Target, peroxiredoxin: MLNVGDEAPDFTLMAYDRTMIRLSEYSGNRVILAFYPAAFTGVCTTEMCTFSDSMAKLSNTNVTILGISADNVFANKLFAEENNIKFPLLCDVEREVIKSYDVAIENFGAPGFTASQRSIFVIEEDGSIGYVWIAENPGIEPNYSEIFDYIES

Starting minibinder: NSKFKSAEEFQAELAFFRSQLRAYLRDVKLLGLDPKFIALKERIAAEDDSAEAVQRFLTEAQEGFDGKDFNVKVLIEYLKELKEAFEANQ

In silico complex, binder last:
Amino acid sequence: MLNVGDEAPDFTLMAYDRTMIRLSEYSGNRVILAFYPAAFTGVCTTEMCTFSDSMAKLSNTNVTILGISADNVFANKLFAEENNIKFPLLCDVEREVIKSYDVAIENFGAPGFTASQRSIFVIEEDGSIGYVWIAENPGIEPNYSEIFDYIES
Amino acid sequence: NSKFKSAEEFQAELAFFRSQLRAYLRDVKLLGLDPKFIALKERIAAEDDSAEAVQRFLTEAQEGFDGKDFNVKVLIEYLKELKEAFEANQ
Repeated sequence: MLNVGDEAPDFTLMAYDRTMIRLSEYSGNRVILAFYPAAFTGVCTTEMCTFSDSMAKLSNTNVTILGISADNVFANKLFAEENNIKFPLLCDVEREVIKSYDVAIENFGAPGFTASQRSIFVIEEDGSIGYVWIAENPGIEPNYSEIFDYIES
Repeated sequence: NSKFKSAEEFQAELAFFRSQLRAYLRDVKLLGLDPKFIALKERIAAEDDSAEAVQRFLTEAQEGFDGKDFNVKVLIEYLKELKEAFEANQ
């Protein structure tokens, strides 16, 4: 289990536009990692749209938002396009990143199917974890005002 | 002429598409989706060797399944982009 103060596990994932994104390249910037179980579910749609709509509010901060799920590139592309998501969605198809962040849920809706717990990590400019929230069940959204207050503090 | 700089670049593009299809097929099998849909994806994985073959699969997906189904939409997007990759290699 990852805790506040731990070094965030590094990774490289493909975003839905096929660019490769490496977490450690954001050194000097704060990063919100928003893990979600599956594209096109109602709560995932609401969450990603909320973060996307909030980007202007965060424009005075040095923060980047990255969404992460085990969806393939084409699923996340359609998800982003149909919902006008304005930040990268990263495709952890092999589930290696959700496992390294200890947010993988095995047998999610079917035997053998692994997806991400809904969770939020804020990665500080030095690469350490500054904030952690993990949903107790897939229907629970993050506390957006708490996260944004943390970023602005 | 091809828009790819080399045969290796095109083969890397095909490998990308095939890796995405294999991962997606794995997931749809685990989730127990429509057997006809799974069978189509397996045929695509075995036979996606030209723009003409991909076009036949694209037509089959568009005509044989509910176009509002998210999984069908994803397959259609995959096939459209794969067809474009083959056409760009000409």

All structures and outcomes described here were computed for the binding interface, and none was measured.

## Candidate 1: F16D

F16D gave a large predicted loss against the starting design, which remained the parent sequence. In helix 1 of the binder, F16 had rested against target residues M14, R18, V73 and F74. With aspartate there, the binder could not be placed reliably on the target. A short, charged side chain probably could not cover this largely nonpolar patch, even with the target's positive R18 nearby.

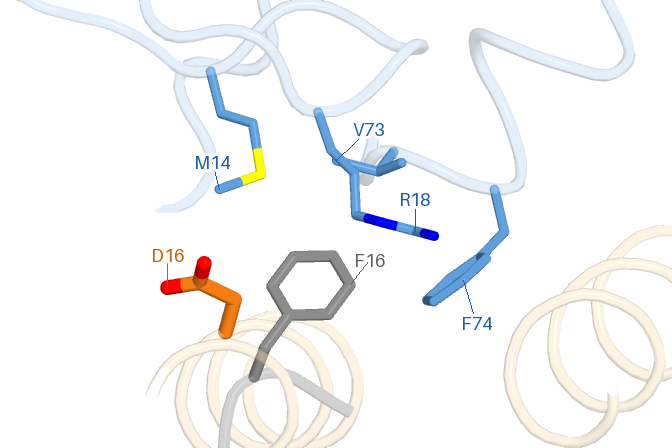
F16D beside target M14, R18, V73 and F74, with the old side chain in gray, the new one in orange and target residues in blue. Only one of the repeated predictions is pictured each time, with dashes for its possible hydrogen bonds; only those that persist from model to model count as bonds in the text.

## Candidate 2: Y78W

Y78W, in helix 4, also produced a large predicted loss and was dropped. Tyrosine and tryptophan both lay against target F74, so the contacts did not explain the difference. The larger ring system may have fitted poorly in the space available.

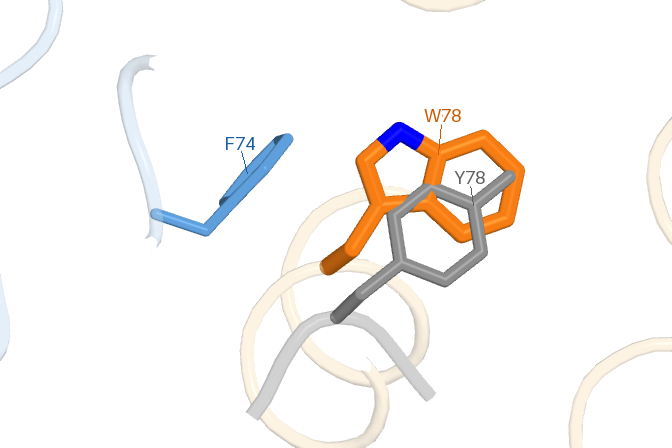
Y78W next to target F74.

## Candidate 3: V28A

V28A brought a predicted gain and became part of the parent sequence. Neither valine nor alanine at this helix 1 position made lasting contact with the target. Elsewhere, binder F70 lost contact with target A75, and binder V74 with target L78, which offered no obvious reason for a gain. Alanine suits a helix better than the beta-branched valine does, so the benefit may have arisen within the binder's own fold.

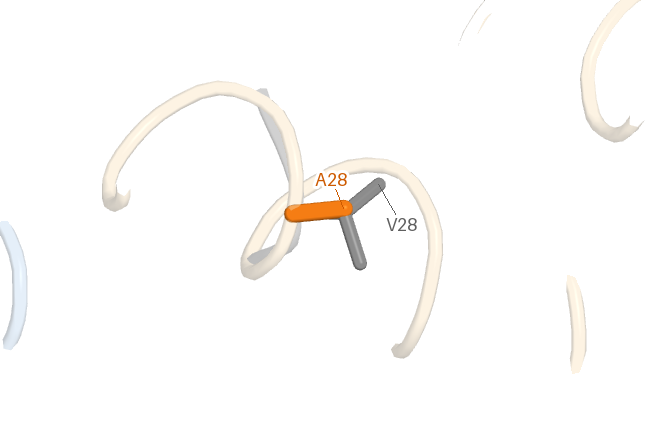
V28A, with no target residue close enough to be drawn.

## Candidate 4: L30V+L31F

The paired helix 1 mutations L30V+L31F led to a predicted loss, and both leucines stayed. Binder L30 had sat against G112 and F113 in a target loop, and binder L31 against F113. The replacements kept those contacts and both reached target A110, while binder F70 regained target A75. Touching more of the target was therefore not enough. The leucines may have matched the loop's shape better, though neither mutation was tested alone.

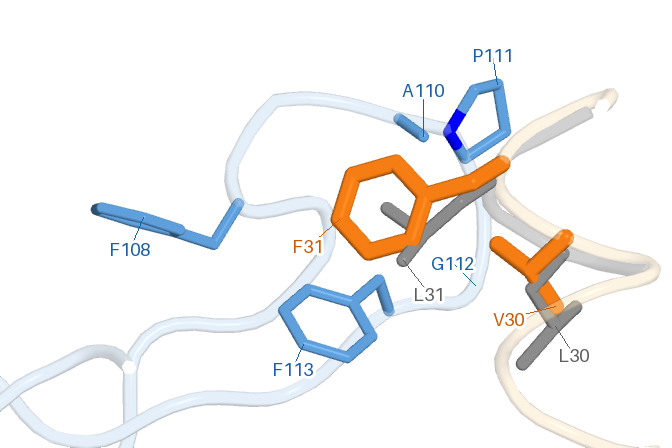
L30V+L31F with target F108, A110, P111, G112 and F113.

## Candidate 5: V74I

V74I made no appreciable difference to the prediction and was not kept. Binder V74, in helix 4, had nestled against target F74 and A75. Isoleucine preserved those contacts and extended to target F40, suggesting that the site had room for a slightly larger branched side chain but little to gain from it.

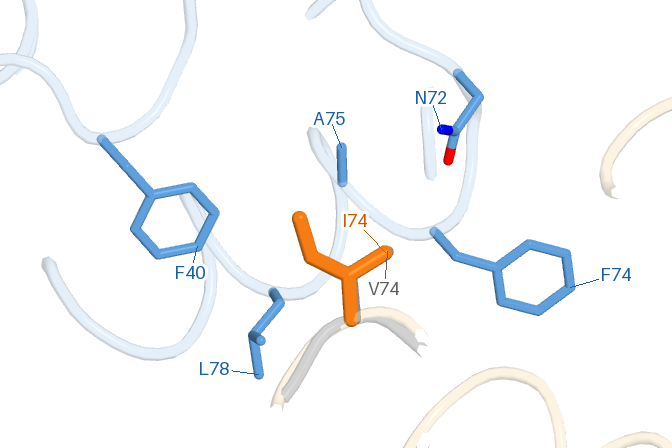
V74I among target F40, N72, F74, A75 and L78.

## Candidate 6: A23M+L30F

A predicted loss followed from A23M+L30F, leaving the parent sequence as it was. In helix 1, A23 had only grazed target V93, whereas methionine lay against both V93 and E94. Phenylalanine at binder position 30 met target G112 and F113 just as leucine had, and binder F70 regained target A75. These contacts did not account for the loss, which could have come from the added bulk at either position.

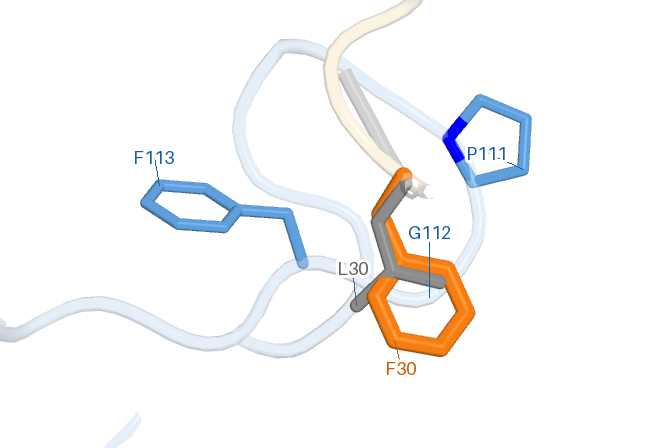
The L30F mutation of this pair, beside target P111, G112 and F113.

## Candidate 7: F16Y+L30H

F16Y+L30H came out as a predicted loss and was set aside. Tyrosine at binder position 16 kept the contacts with target M14, R18 and F74 but lost V73. Histidine at position 30 stayed against target G112 and F113. Both mutations put polar groups where purely hydrophobic side chains had been, and burying such groups can be costly, but their effects could not be separated.

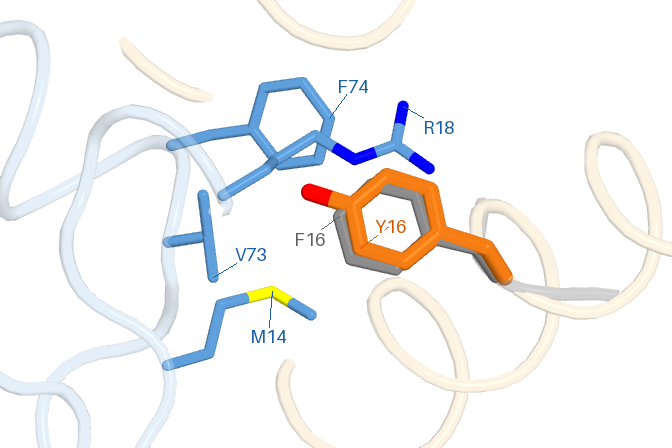
The F16Y mutation of this pair, with target M14, R18, V73 and F74.

## Candidate 8: V74F

With V74F the result was a predicted loss, so valine remained. The binder's valine had touched target F74 and A75; the new ring still met target F74 but exchanged A75 for N72. Since isoleucine had been tolerated here, the likely limit was size and shape, with an aromatic ring too large to sit where a compact side chain could.

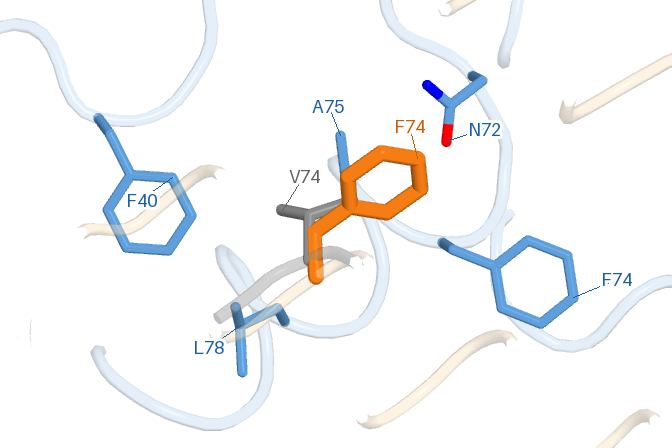
V74F surrounded by target F40, N72, F74, A75 and L78.

## Candidate 9: Y24S

Y24S yielded a predicted gain and joined V28A in the parent sequence. At this helix 1 position, tyrosine and serine alike only brushed target N72. The contact changes appeared in helix 4, where binder V74 recovered target L78 and binder E77 lost its salt bridge to target K77. Removing a bulky ring that did little at the interface may have let the binder settle differently, although the local contacts gave no direct explanation.

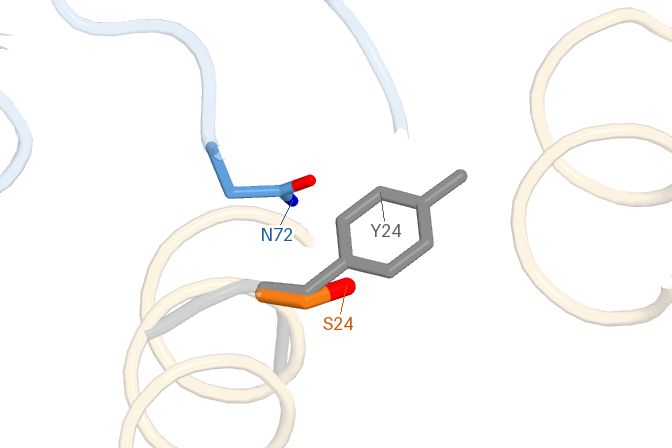
Y24S near target N72.

## Candidate 10: E13Y

Against the updated parent sequence, E13Y registered a predicted loss and was discarded. E13, in helix 1, had formed a salt bridge with target R18, which tyrosine replaced with a hydrogen bond. Binder F17 gained contact with that arginine, and binder E81 and E77 gained salt bridges to target R18 and K77, respectively. However, binder F16 lost target F74, and binder R26 lost its links to target V93 and E94. The original charge pair may have helped hold helix 1 in position.

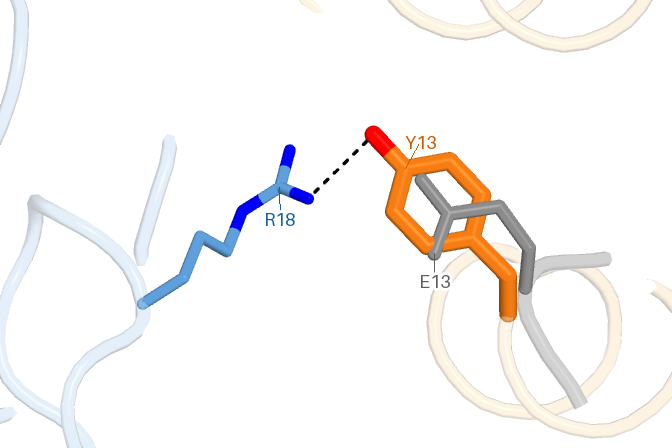
E13Y alongside target R18.

## Candidate 11: R26E+E81W

R26E+E81W resulted in a predicted loss, and neither mutation was carried forward. R26, in helix 1, had made a hydrogen bond to the backbone of target V93 and a salt bridge with target E94, while lying near the like-charged target R95. Glutamate there made no persistent contact. In helix 4, tryptophan kept E81's contact with target F74 but gave up its salt bridge to target K77. Binder E77 paired with that lysine instead, and binder F16 lost target F74. Either mutation, or both, could have been responsible.

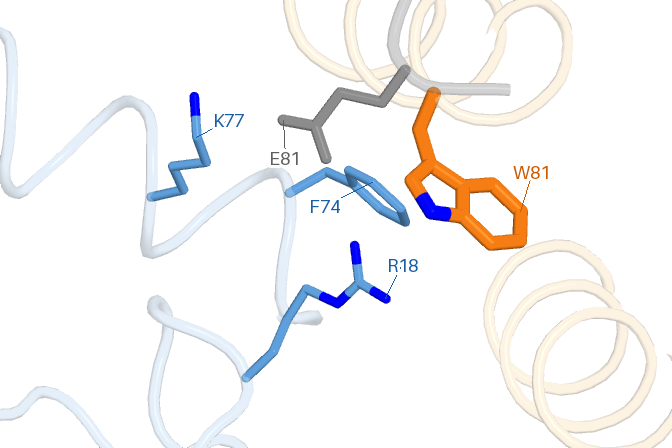
The E81W mutation of this pair, near target R18, F74 and K77.

## Candidate 12: K73A

The prediction was essentially unchanged by K73A, and the parent sequence kept its lysine. In helix 4, K73 had leaned on target L78 and formed a salt bridge with target E82. Alanine only skimmed L78, while binder E77 regained its salt bridge to target K77. The pairing with target E82 thus seemed dispensable, as salt bridges exposed to water often are.

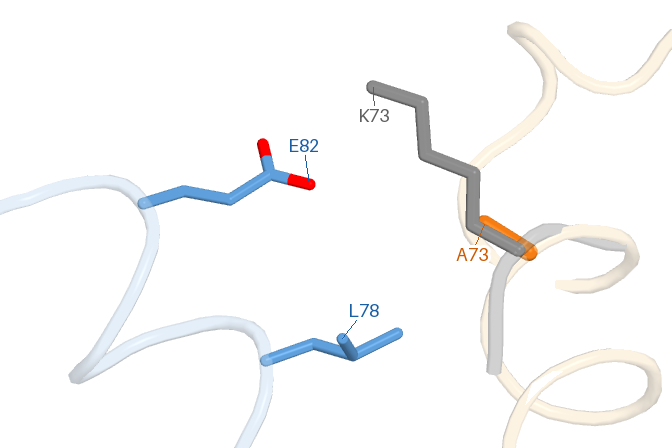
K73A with target L78 and E82.

## Candidate 13: Q20Y

Q20Y caused a predicted loss and was not retained. Q20, in helix 1, had fitted against target V73 and F74 and made a hydrogen bond to the V73 backbone. Tyrosine touched target N72 and F74 and lacked that bond. Binder R26 also lost its hydrogen bond to target V93, and binder L30 its contact with target F113, although binder E77 again paired with target K77. The ring probably could not reproduce glutamine's hydrogen-bond geometry and disturbed contacts further along the helix.

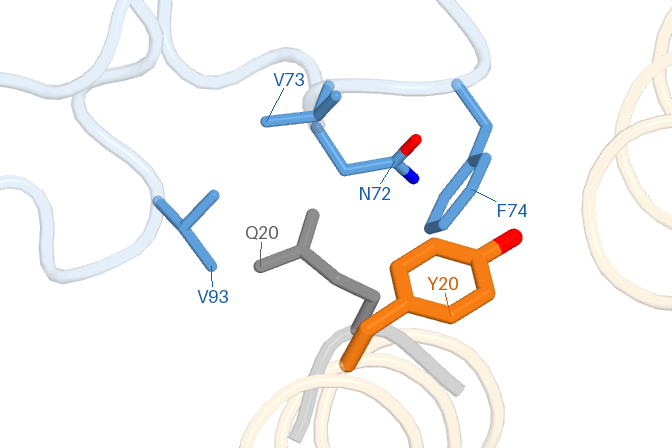
Q20Y among target N72, V73, F74 and V93.

## Candidate 14: E81D

E81D was neutral in the prediction, so glutamate stayed. Aspartate preserved both the contact with target F74 and the salt bridge to target K77. This helix 4 position apparently accepted an acidic side chain of either length.

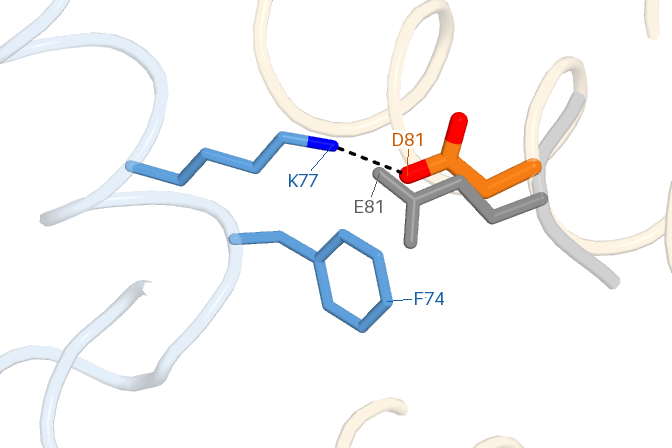
E81D beside target F74 and K77.

## Candidate 15: R26M

R26M showed neither a predicted gain nor a loss and was not adopted. Methionine had no consistent contact with the target, giving up arginine's hydrogen bond to target V93 and salt bridge with target E94. It also removed a positive charge from beside target R95. The arginine's attractions and repulsion may have roughly cancelled, or each may simply have mattered little.

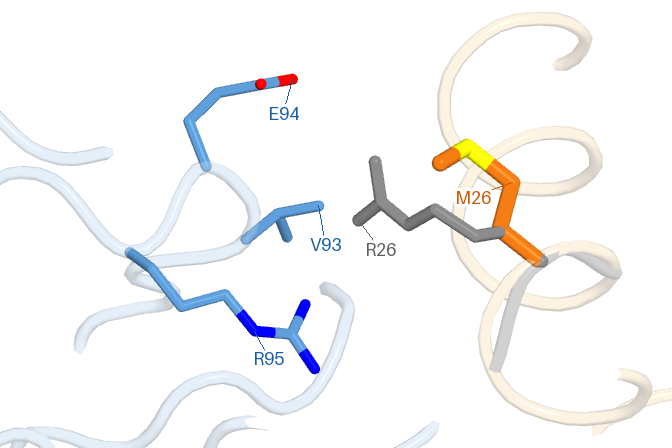
R26M with target V93, E94 and R95.

## Candidate 16: Y78K

Y78K ended in a predicted loss, and tyrosine was kept. Lysine still reached target F74, but it placed a positive charge near target R18, and binder R26 lost its hydrogen bond to target V93. Repulsion and the removal of a ring-to-ring contact were plausible causes. Given the large loss with tryptophan, the site seemed to prefer an uncharged ring of about tyrosine's size.

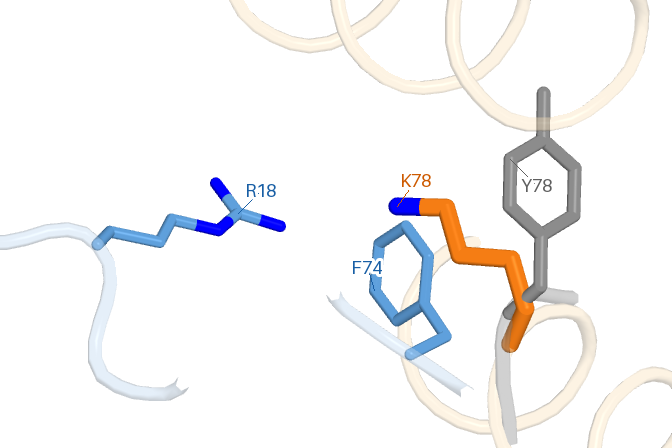
Y78K next to target R18 and F74.

## Candidate 17: F70S+E77L

F70S+E77L, both in helix 4, delivered a predicted gain and entered the parent sequence together. Serine kept the contact that binder F70 had made with target F40. Binder E77 had been only marginally in touch with target L78, whereas leucine settled against target F74, K77 and L78. Binder V74 also reached target F40, while binder R26 lost its bonds to target V93 and E94. Better hydrophobic coverage of the target helix by leucine was a plausible explanation, but no candidate isolated either mutation.

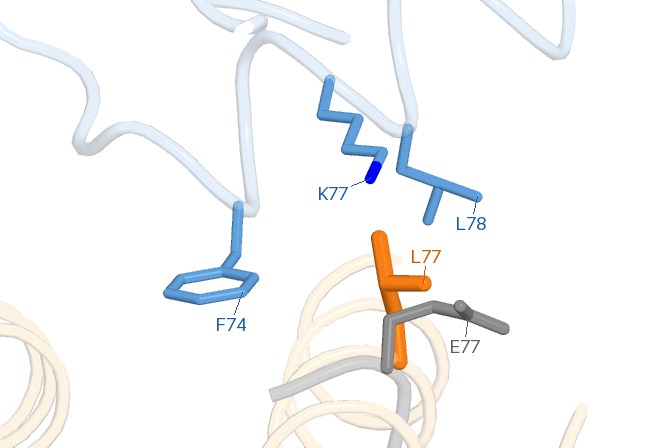
The E77L mutation of this pair, with target F74, K77 and L78.

## Candidate 18: Q20E

Q20E left the prediction about level, and the parent sequence retained glutamine. Glutamate made the same contacts with target V73 and F74, including a hydrogen bond to the V73 backbone. Set beside the loss with tyrosine, this suggested that shape and hydrogen bonding mattered more here than charge.

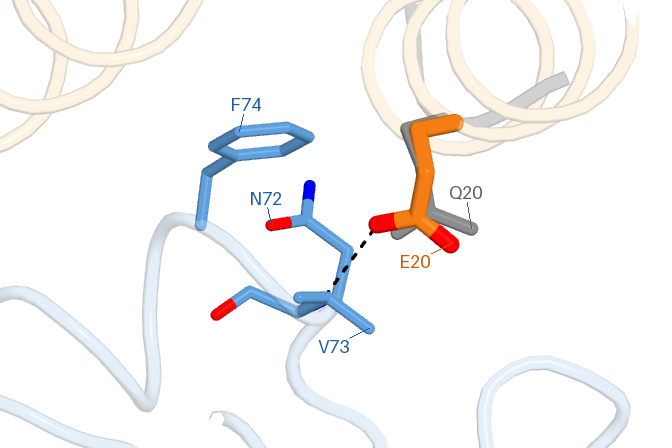
Q20E near target N72, V73 and F74.

## The best design and what the target favored

The best design of the series carried Y24S+V28A+F70S+E77L and showed a large predicted gain over the start, with a confidently modelled interface.

Final sequence: NSKFKSAEEFQAELAFFRSQLRASLRDAKLLGLDPKFIALKERIAAEDDSAEAVQRFLTEAQEGFDGKDSNVKVLILYLKELKEAFEANQ

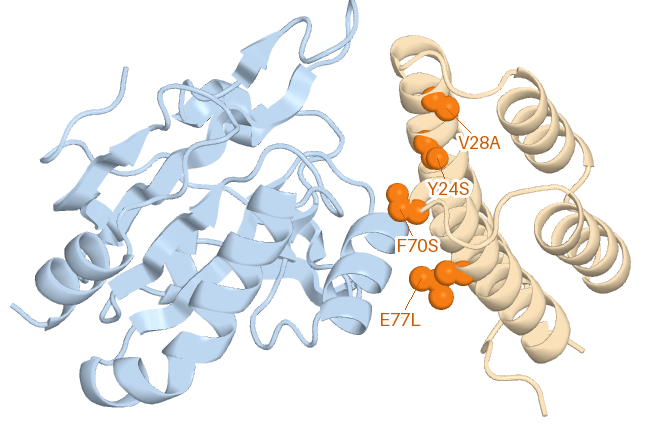
The whole final complex, with the target in pale blue, the binder in pale orange and the side chains that differ from the start as orange spheres.

The modelled interface centred on target F74, which was surrounded by binder F16, F17 and Q20 from helix 1 and V74, L77, Y78 and E81 from helix 4. In this core, the predictions favored phenylalanine at binder position 16, glutamine or glutamate at 20 to bond with the target backbone, valine or isoleucine at 74, and tyrosine at 78. They also favored leucine at 77 together with serine at 70, and small side chains at 24 and 28, which had little or no contact with the target.

Around the core, the predictions favored keeping binder E13 opposite target R18, and the binder's leucines at 30 and 31 against the target's F113 loop, although those leucines were only changed in double mutants. Either acidic residue served at binder position 81, opposite target K77. The salt bridges of binder R26 and K73 could each be given up at no clear predicted cost. Binder F17 and D27, the latter paired with target R95, were never varied.

The changes to avoid, on these predictions, were aspartate in the hydrophobic patch at binder position 16, aromatic rings at 13, 20 or 74, and tryptophan or lysine at 78. Overall, the predictions favored a closely fitted, mostly hydrophobic surface around target F74, and bulkier side chains did not help merely by reaching more of the target.